# Side-chain changes in a minibinder against a Streptomyces DUF4352 protein

The target was a DUF4352 domain-containing protein from Streptomyces. Its binding site consisted mostly of loops.

Target sequence: MDESDGSRAAGATTAIAYEQPVARGSVQPEEEFGSEQAGYVWAALEVKVCSTEGQEVYVNNTPWSLAYADGARVEPSSVTYGDFPRPEYPIGDTAVRVGDCVRGKIVFPVPGNQRPERVVYAPPSSDAVEWSVPSV

Starting 70-residue minibinder: MRYRARRYRANGRPRLQVTLITDRDRFRAAFPLPDDEEPDVDEAVLLDAAREIAAARGISLDEFLRRLAR

Predicted structure:
């Protein structure tokens, strides 16, 4: 991942890696996306959020999104499969105590022939932070 | 087919995660709940979970249900 400067956050927030398509451990099933999502694949973003001072913070996957050069935004999938990559980033409110971190993967349904331009982290309580997604 | 359901909160709002379990796969869907409602996990909730999974895959509910056929 090409990093933005996340050093301004009270806790460290990191977009660690982006994978498209995800490596899945299951046999290649007949599973597919329908006609409105023809050519879609699953992508995974690995993230880490740490609390370094102040009080504990609560995290979940909702502030993370993918931004495309044409202005499209993709939110985390509301559906997951048993063979999606681990560890899974929390979907529900999870406390991160001061001095502690939470790390995991968030899965997105994305067009298979395009890569997002940026990863966006926009929690409700602070300014948005963005990372560039490498072209390869 | 079996199922599991888990209530959780995201941004302070209640949500329900339903896991549909088959011999080959596990499918999990999450959706919002009304703030003042305790959900009974019944046929309607299971159908809503199937609908969410079908929508996320971009297939019709009928096609997804055929894949789960009993």
């Amino acid at each position: 991942m090409d990093e933005s400067d996340g050093s301004r956050a009270a806790g460290a927030t990191t977009a660690i890696a982006y994978e498209q398509p995800v490596a899945r451990g299951s046999v290649q099933p007949e599973e597919e996306f329908g006609s409105e999502q023809a050519g879609y694949v699953w992508a995974a973003l690995e993230v880490k959020v740490c609390s370094t001072e102040g009080q504990e913070v609560y995290v979940n996957n909702t502030p993370w999104s993918l931004a495309y050069a044409d202005g499209a935004r993709v939110e985390p999938s509301s559906v997951t499969y048993g063979d999606f990559p681990r560890p899974e980033y929390p979907i529900g409110d999870t406390a991160v105590r001061v001095g502690d971190c939470v790390r995991g993967k968030i899965v997105f349904p994305v067009p298979g022939n395009q890569r997002p331009e940026r990863v966006v982290y926009a929690p409700p309580s602070s300014d948005a932070v963005e990372w560039s997604v490498p072209s390869v | 087919m079996r199922y599991r359901a888990r209530r959780y909160r995201a941004n302070g709002r209640p949500r329900l995660q339903v896991t549909l379990i088959t011999d080959r796969d596990r499918f999990r869907a999450a959706f919002p709940l009304p703030d003042d409602e305790e959900p009974d996990v019944d046929e309607a909730v299971l159908l809503d979970a199937a609908r969410e999974i079908a929508a996320a895959r971009g297939i019709s509910l009928d096609e997804f249900l055929r894949r789960l056929a009993r």

Initially, the binder's third strand paired with target S78 and T80, its first helix covered target V79, and its first strand and adjoining loop met target N60, T62 and I91 to D93. All structures and binding effects were predicted by computation, and none was measured. Each trial altered the baseline, meaning the best design up to that point.

## Trial 1: A to H at position 30, R to D at position 57

Binder A30 paired with the backbone of target S78, while helix residue R57 hydrogen-bonded to target G34 and Y81. The variant outperformed the start in silico and became the baseline. H30 reached target V79, T80 and I91, and D57 kept the hydrogen bonds while resting against target Y81. The added packing may have outweighed binder R28's lost salt bridge to target E88, although neither change was isolated here.

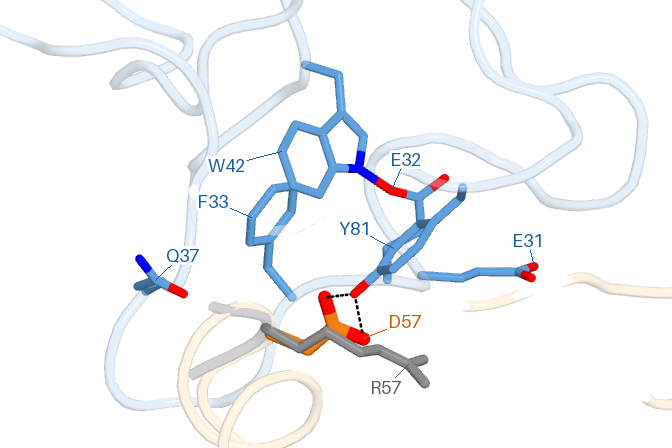
R to D at position 57 near target F33, W42 and Y81, with the old side chain gray, the new one orange and target residues blue. These views use one predicted model apiece and draw its polar contacts as dashes; the text counts only contacts that most of the models share.

## Trial 2: F to P at position 27

Binder loop residue F27 lay against target Y81. Proline was predicted to improve binding and was carried forward. It preserved that contact, and binder R28 regained its side-chain bonds to target T80 and E88. Proline's rigid backbone may have helped align the following strand.

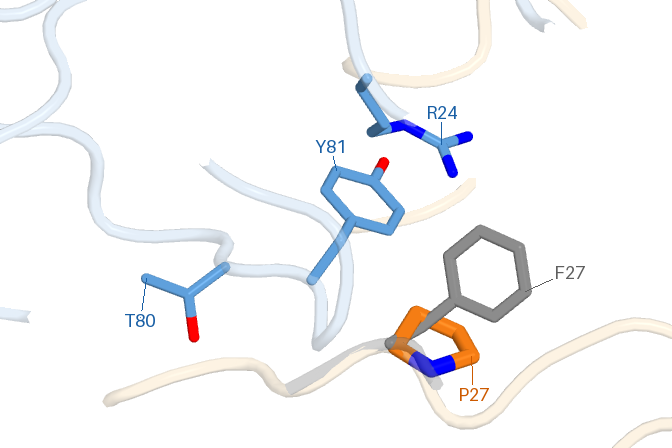
F to P at position 27, with target R24, T80 and Y81.

## Trial 3: N to D at position 11, D to R at position 57

Binder loop residue N11 hydrogen-bonded to target N60, T62 and D93, while D57 now had a salt bridge to target R24 besides its Y81 bond. The changes were expected to reduce affinity greatly and were dropped. D11 kept its bonds but placed a negative charge near target D93, and R57 only grazed the target. Either repulsion or the lost bonds could have contributed.

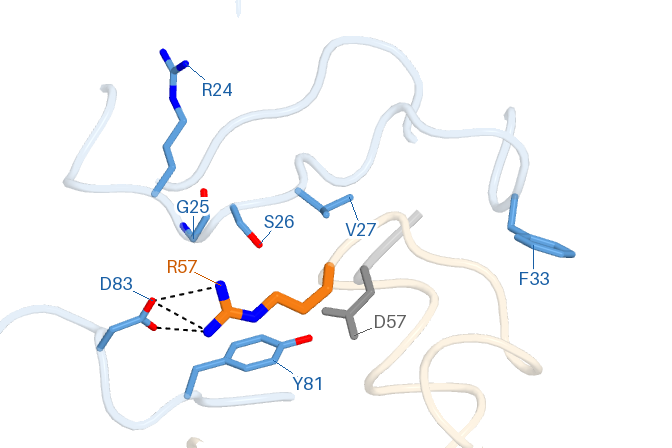
D to R at position 57 near target R24, F33, Y81 and D83.

## Trial 4: R to A at position 28, G to V at position 58

Binder R28 bonded to target T80 and E88, and loop residue G58 skimmed target E32 to G34. This variant substantially underperformed the baseline in silico and could not be placed reliably. Alanine cannot form arginine's salt bridge, and valine may have strained the loop.

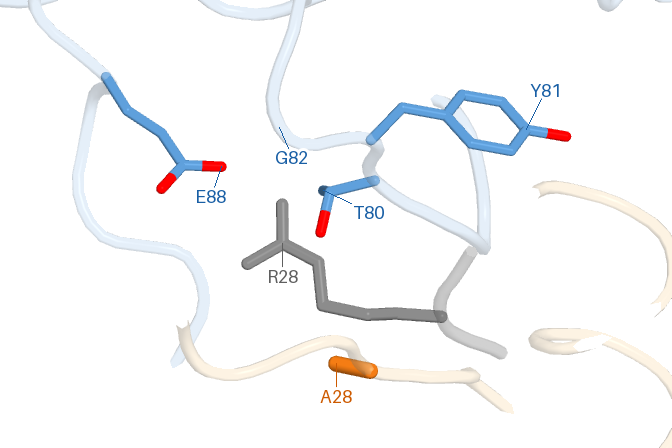
R to A at position 28 beside target T80 and E88.

## Trial 5: I to Y at position 53, D to Y at position 57

In the binder helix, I53 contacted target V79, and D57 engaged target R24 and Y81. The tyrosines were predicted to impair binding severely. The binder shifted, leaving Y53 without a consistent partner and Y57 against target F33. The rings may have been too bulky for the earlier arrangement.

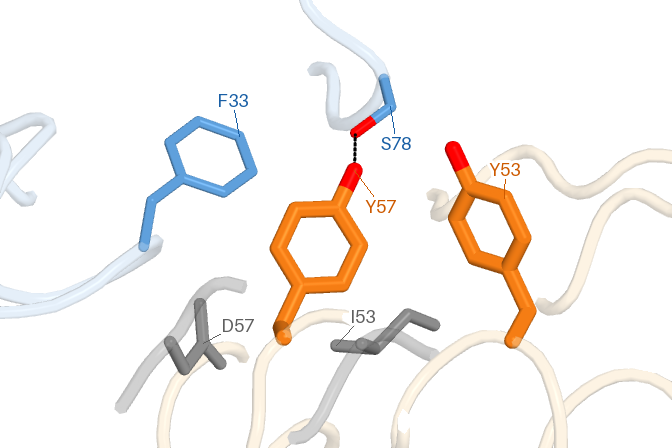
I to Y at position 53 and D to Y at position 57 near target F33 and S78, with the old binder overlaid on the new pose.

## Trial 6: E to P at position 52, I to T at position 53

Binder E52 brushed target S78 and V79, and I53 sat against the latter. The pair underperformed in silico. The binder moved, and neither new residue held a contact. Proline may have disrupted the helix, while threonine offered less nonpolar surface.

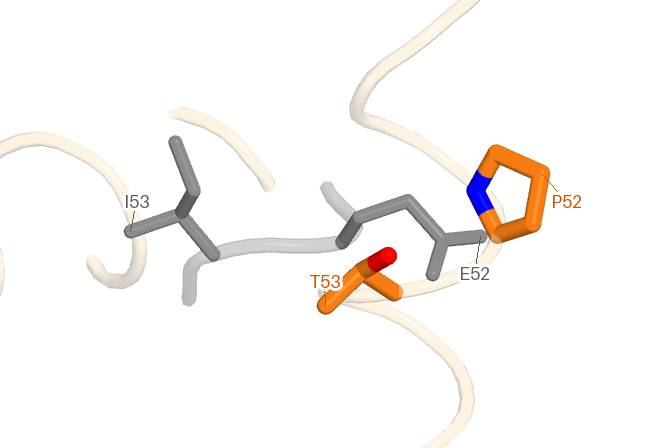
E to P at position 52 and I to T at position 53, with the old binder overlaid on the new pose.

## Trial 7: A to R at position 55, D to R at position 57

Binder helix residue A55 made a backbone hydrogen bond to target G34, and D57 bonded to target R24 and Y81. Predicted binding was essentially unchanged, so the baseline stayed. R57 lost the salt bridge but bonded to target G34 and Y81, while R55 and E52 bonded to target S78, possibly compensating.

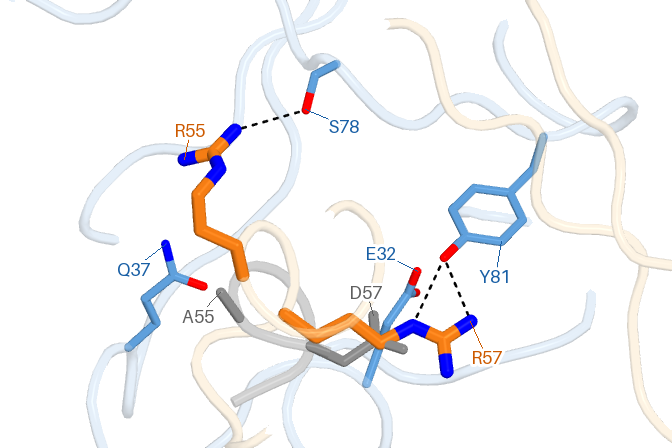
A to R at position 55 and D to R at position 57 near target S78 and Y81, with the old binder overlaid on the new pose.

## Trial 8: Y to I at position 8

Y8, in the binder's first strand, covered target I91 and G92. Isoleucine was expected to reduce affinity sharply, and no dependable binding arrangement emerged. A flat ring probably fitted this patch better than a shorter, branched side chain.

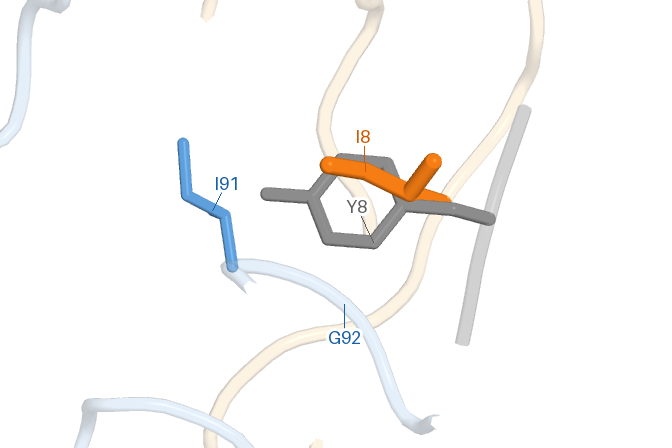
Y to I at position 8, with target I91 and G92.

## Trial 9: A to L at positions 55 and 56

Binder A55 bonded to the backbone of target G34, and A56 nestled against target W42 and V79. The leucines were predicted to impair binding. L56 additionally reached target F33 and Y81, but binder H30 lost its backbone pairing with target S78. Extra bulk on the helix may have disturbed the strand.

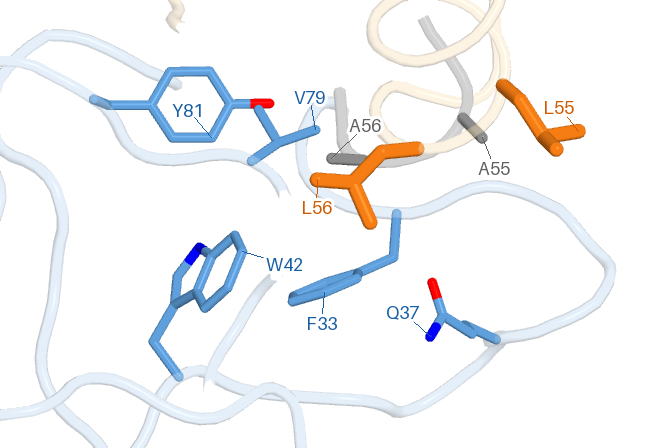
A to L at positions 55 and 56 near target F33, W42, V79 and Y81.

## Trial 10: N to Q at position 11, I to T at position 53

Binder N11 bonded to target N60, T62 and D93, while I53 met target V79. In silico, the variant underperformed the baseline. The longer Q11 touched target P124 but lost the N60 bond, and T53 made no lasting contact. Either loss could have mattered.

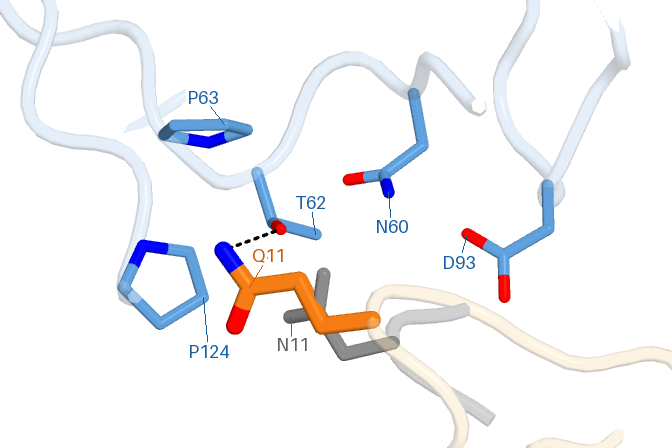
N to Q at position 11 among target N60, T62, D93 and P124.

## Trial 11: H to I at position 30, D to R at position 57

Binder H30 paired with target S78 and touched I91, while D57 engaged target R24 and Y81. Together the changes were expected to reduce affinity markedly. I30 retained those strand contacts, whereas R57 disengaged, suggesting a cost at position 57 without excluding one at 30.

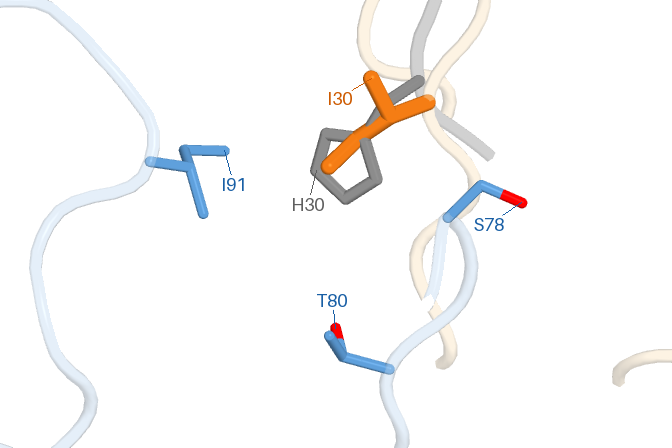
H to I at position 30, with target S78, T80 and I91.

## Trial 12: A to D at position 29, D to N at position 57

Binder strand residue A29 lightly touched target S78, and D57 bonded to target R24 and Y81. The variant underperformed heavily in silico, and its placement was uncertain. Adding charge to the pairing strand or removing it opposite target R24 may have been responsible.

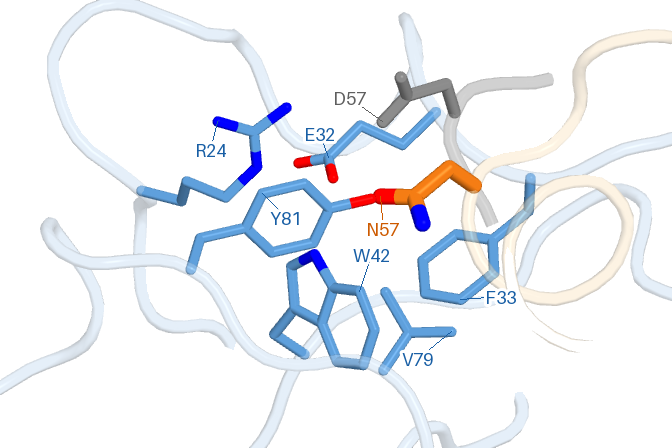
D to N at position 57 near target R24 and Y81, with the variant overlaid on the earlier pose.

## Trial 13: D to R at position 57

Binder D57, the partner of target R24 and Y81, was changed alone. Arginine was predicted to impair binding strongly. It contacted target E30 and Y81 but lost the salt bridge. An acid apparently suited the vicinity of target R24 better, and R55 had probably offset this cost in trial 7.

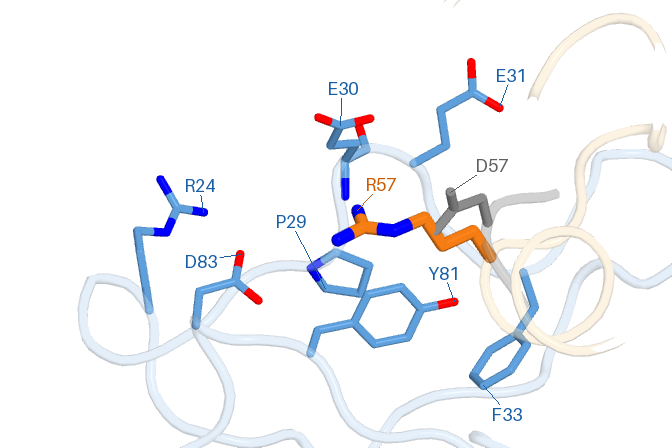
D to R at position 57 near target R24, E30 and Y81.

## Trial 14: P to R at position 32

P32, in the binder's third strand, had no persistent target contact. The variant underperformed in silico by a wide margin. R32 also found no partner, and the binder shifted. Direct contacts did not explain the result, though proline may have maintained the local shape.

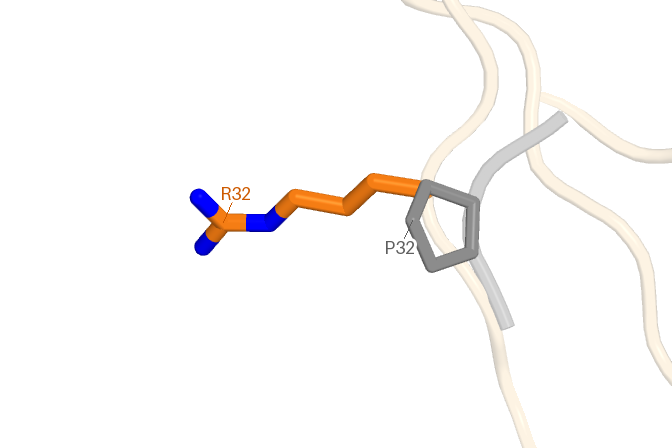
P to R at binder position 32.

## Trial 15: R to K at position 28, E to Y at position 52

Binder R28 bonded to target T80 and E88, and E52 skimmed target S78 and V79. These changes were expected to reduce affinity greatly. The binder moved, K28 kept only backbone pairing, and Y52 made marginal contact. Lysine may have lacked the reach and hydrogen-bonding geometry of arginine, but its effect was not isolated.

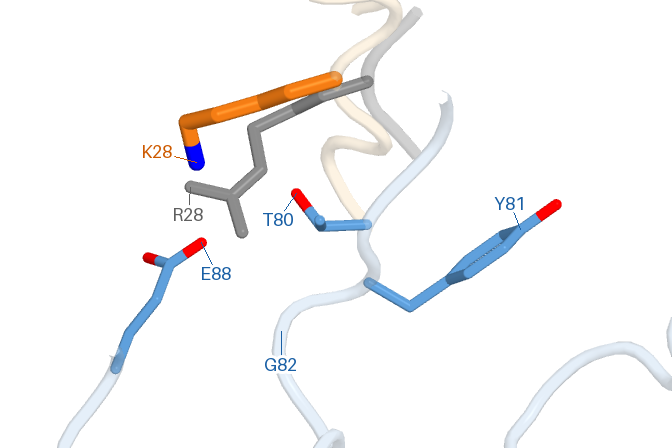
R to K at position 28 beside target T80 and E88.

## Trial 16: H to I at position 30

Binder H30, which contacted target S78 and I91, was changed alone. Isoleucine was predicted to impair binding severely, and the complex could not be modelled with confidence. Histidine's flat, polar ring may have fitted better between target T80 and I91.

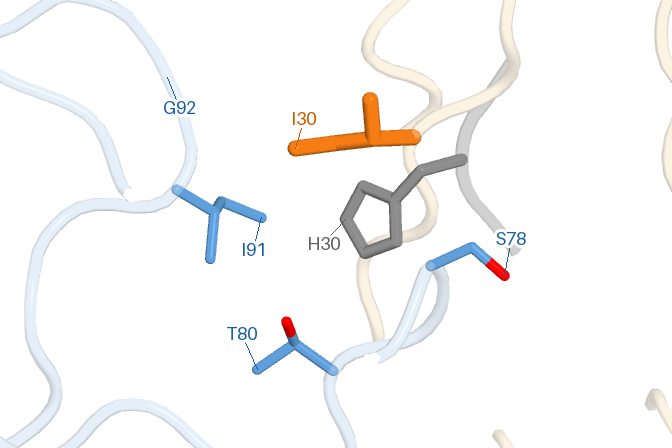
H to I at position 30 near target S78, T80, I91 and G92.

## Trial 17: R to E at position 26, E to L at position 52

Binder loop residue R26 had no regular target partner, and E52 brushed target S78 and V79. The pair was expected to enhance affinity and entered the baseline. Contacts were unchanged and did not explain the gain. Longer-range electrostatics or a more hydrophobic surface near target V79 might have helped.

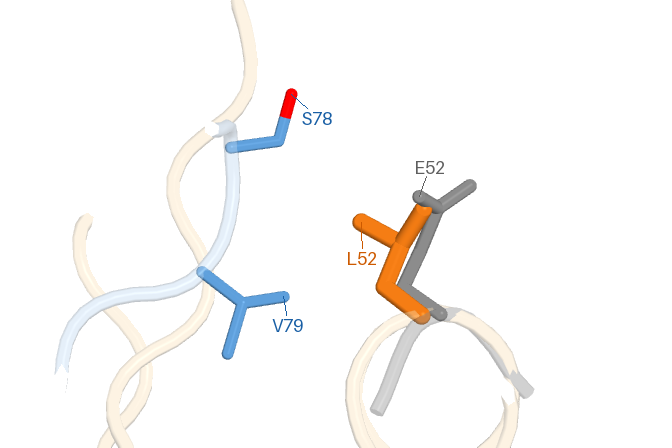
E to L at position 52, with target S78 and V79.

## Trial 18: D to E at position 57

In this baseline, binder D57 leaned on target Y81 and hydrogen-bonded to it. Glutamate performed comparably in silico and was not adopted. It made the same contacts, suggesting room for a longer acid.

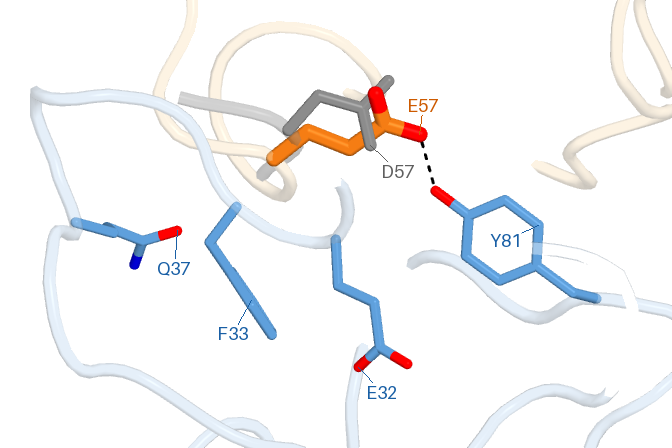
D to E at position 57 near target F33 and Y81, with the old binder overlaid on the new pose.

## The final design and what the predictions favored

The best design came from trial 17 and carried E26, P27, H30, L52 and D57. It far outperformed the start in silico, and its interface was predicted with confidence.

Final sequence: MRYRARRYRANGRPRLQVTLITDRDEPRAHFPLPDDEEPDVDEAVLLDAARLIAAADGISLDEFLRRLAR

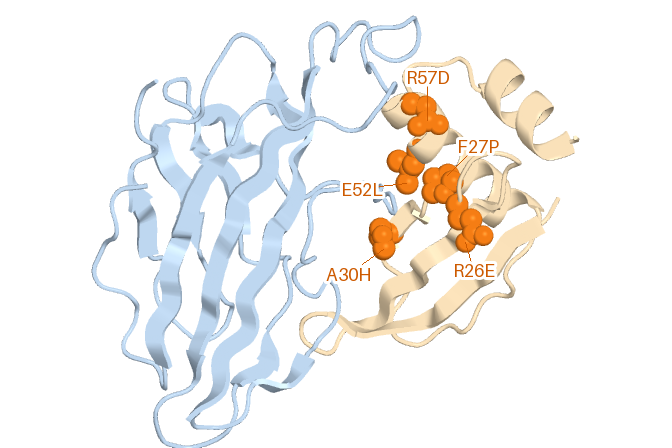
The final complex, with the target pale blue, the binder pale orange and side chains differing from the start as orange spheres.

The predictions favored a binder strand paired with target S78 and T80, bearing histidine at 30 and probably arginine at 28, preceded by proline at 27 against target Y81. They also favored an aromatic ring at 8 over target I91 and G92. Nearby, binder N11 supplied a short, neutral amide to target N60 and T62, while the backbone at binder positions 9 and 12 engaged target D93.

On the helix, the favored arrangement placed nonpolar I53 and small A56 over target V79, with A56 also meeting target W42, and either acid at 57 beside target Y81. In the final model, binder D25 provided the salt bridge to target R24.

The predictions argued against isoleucine at 8 or 30, arginine at 32 and uncompensated arginine at 57. Bulky residues at 53 and 56, threonine at 53, proline at 52 and replacements of N11 or R28 were also disfavored, although each was tested only alongside another change.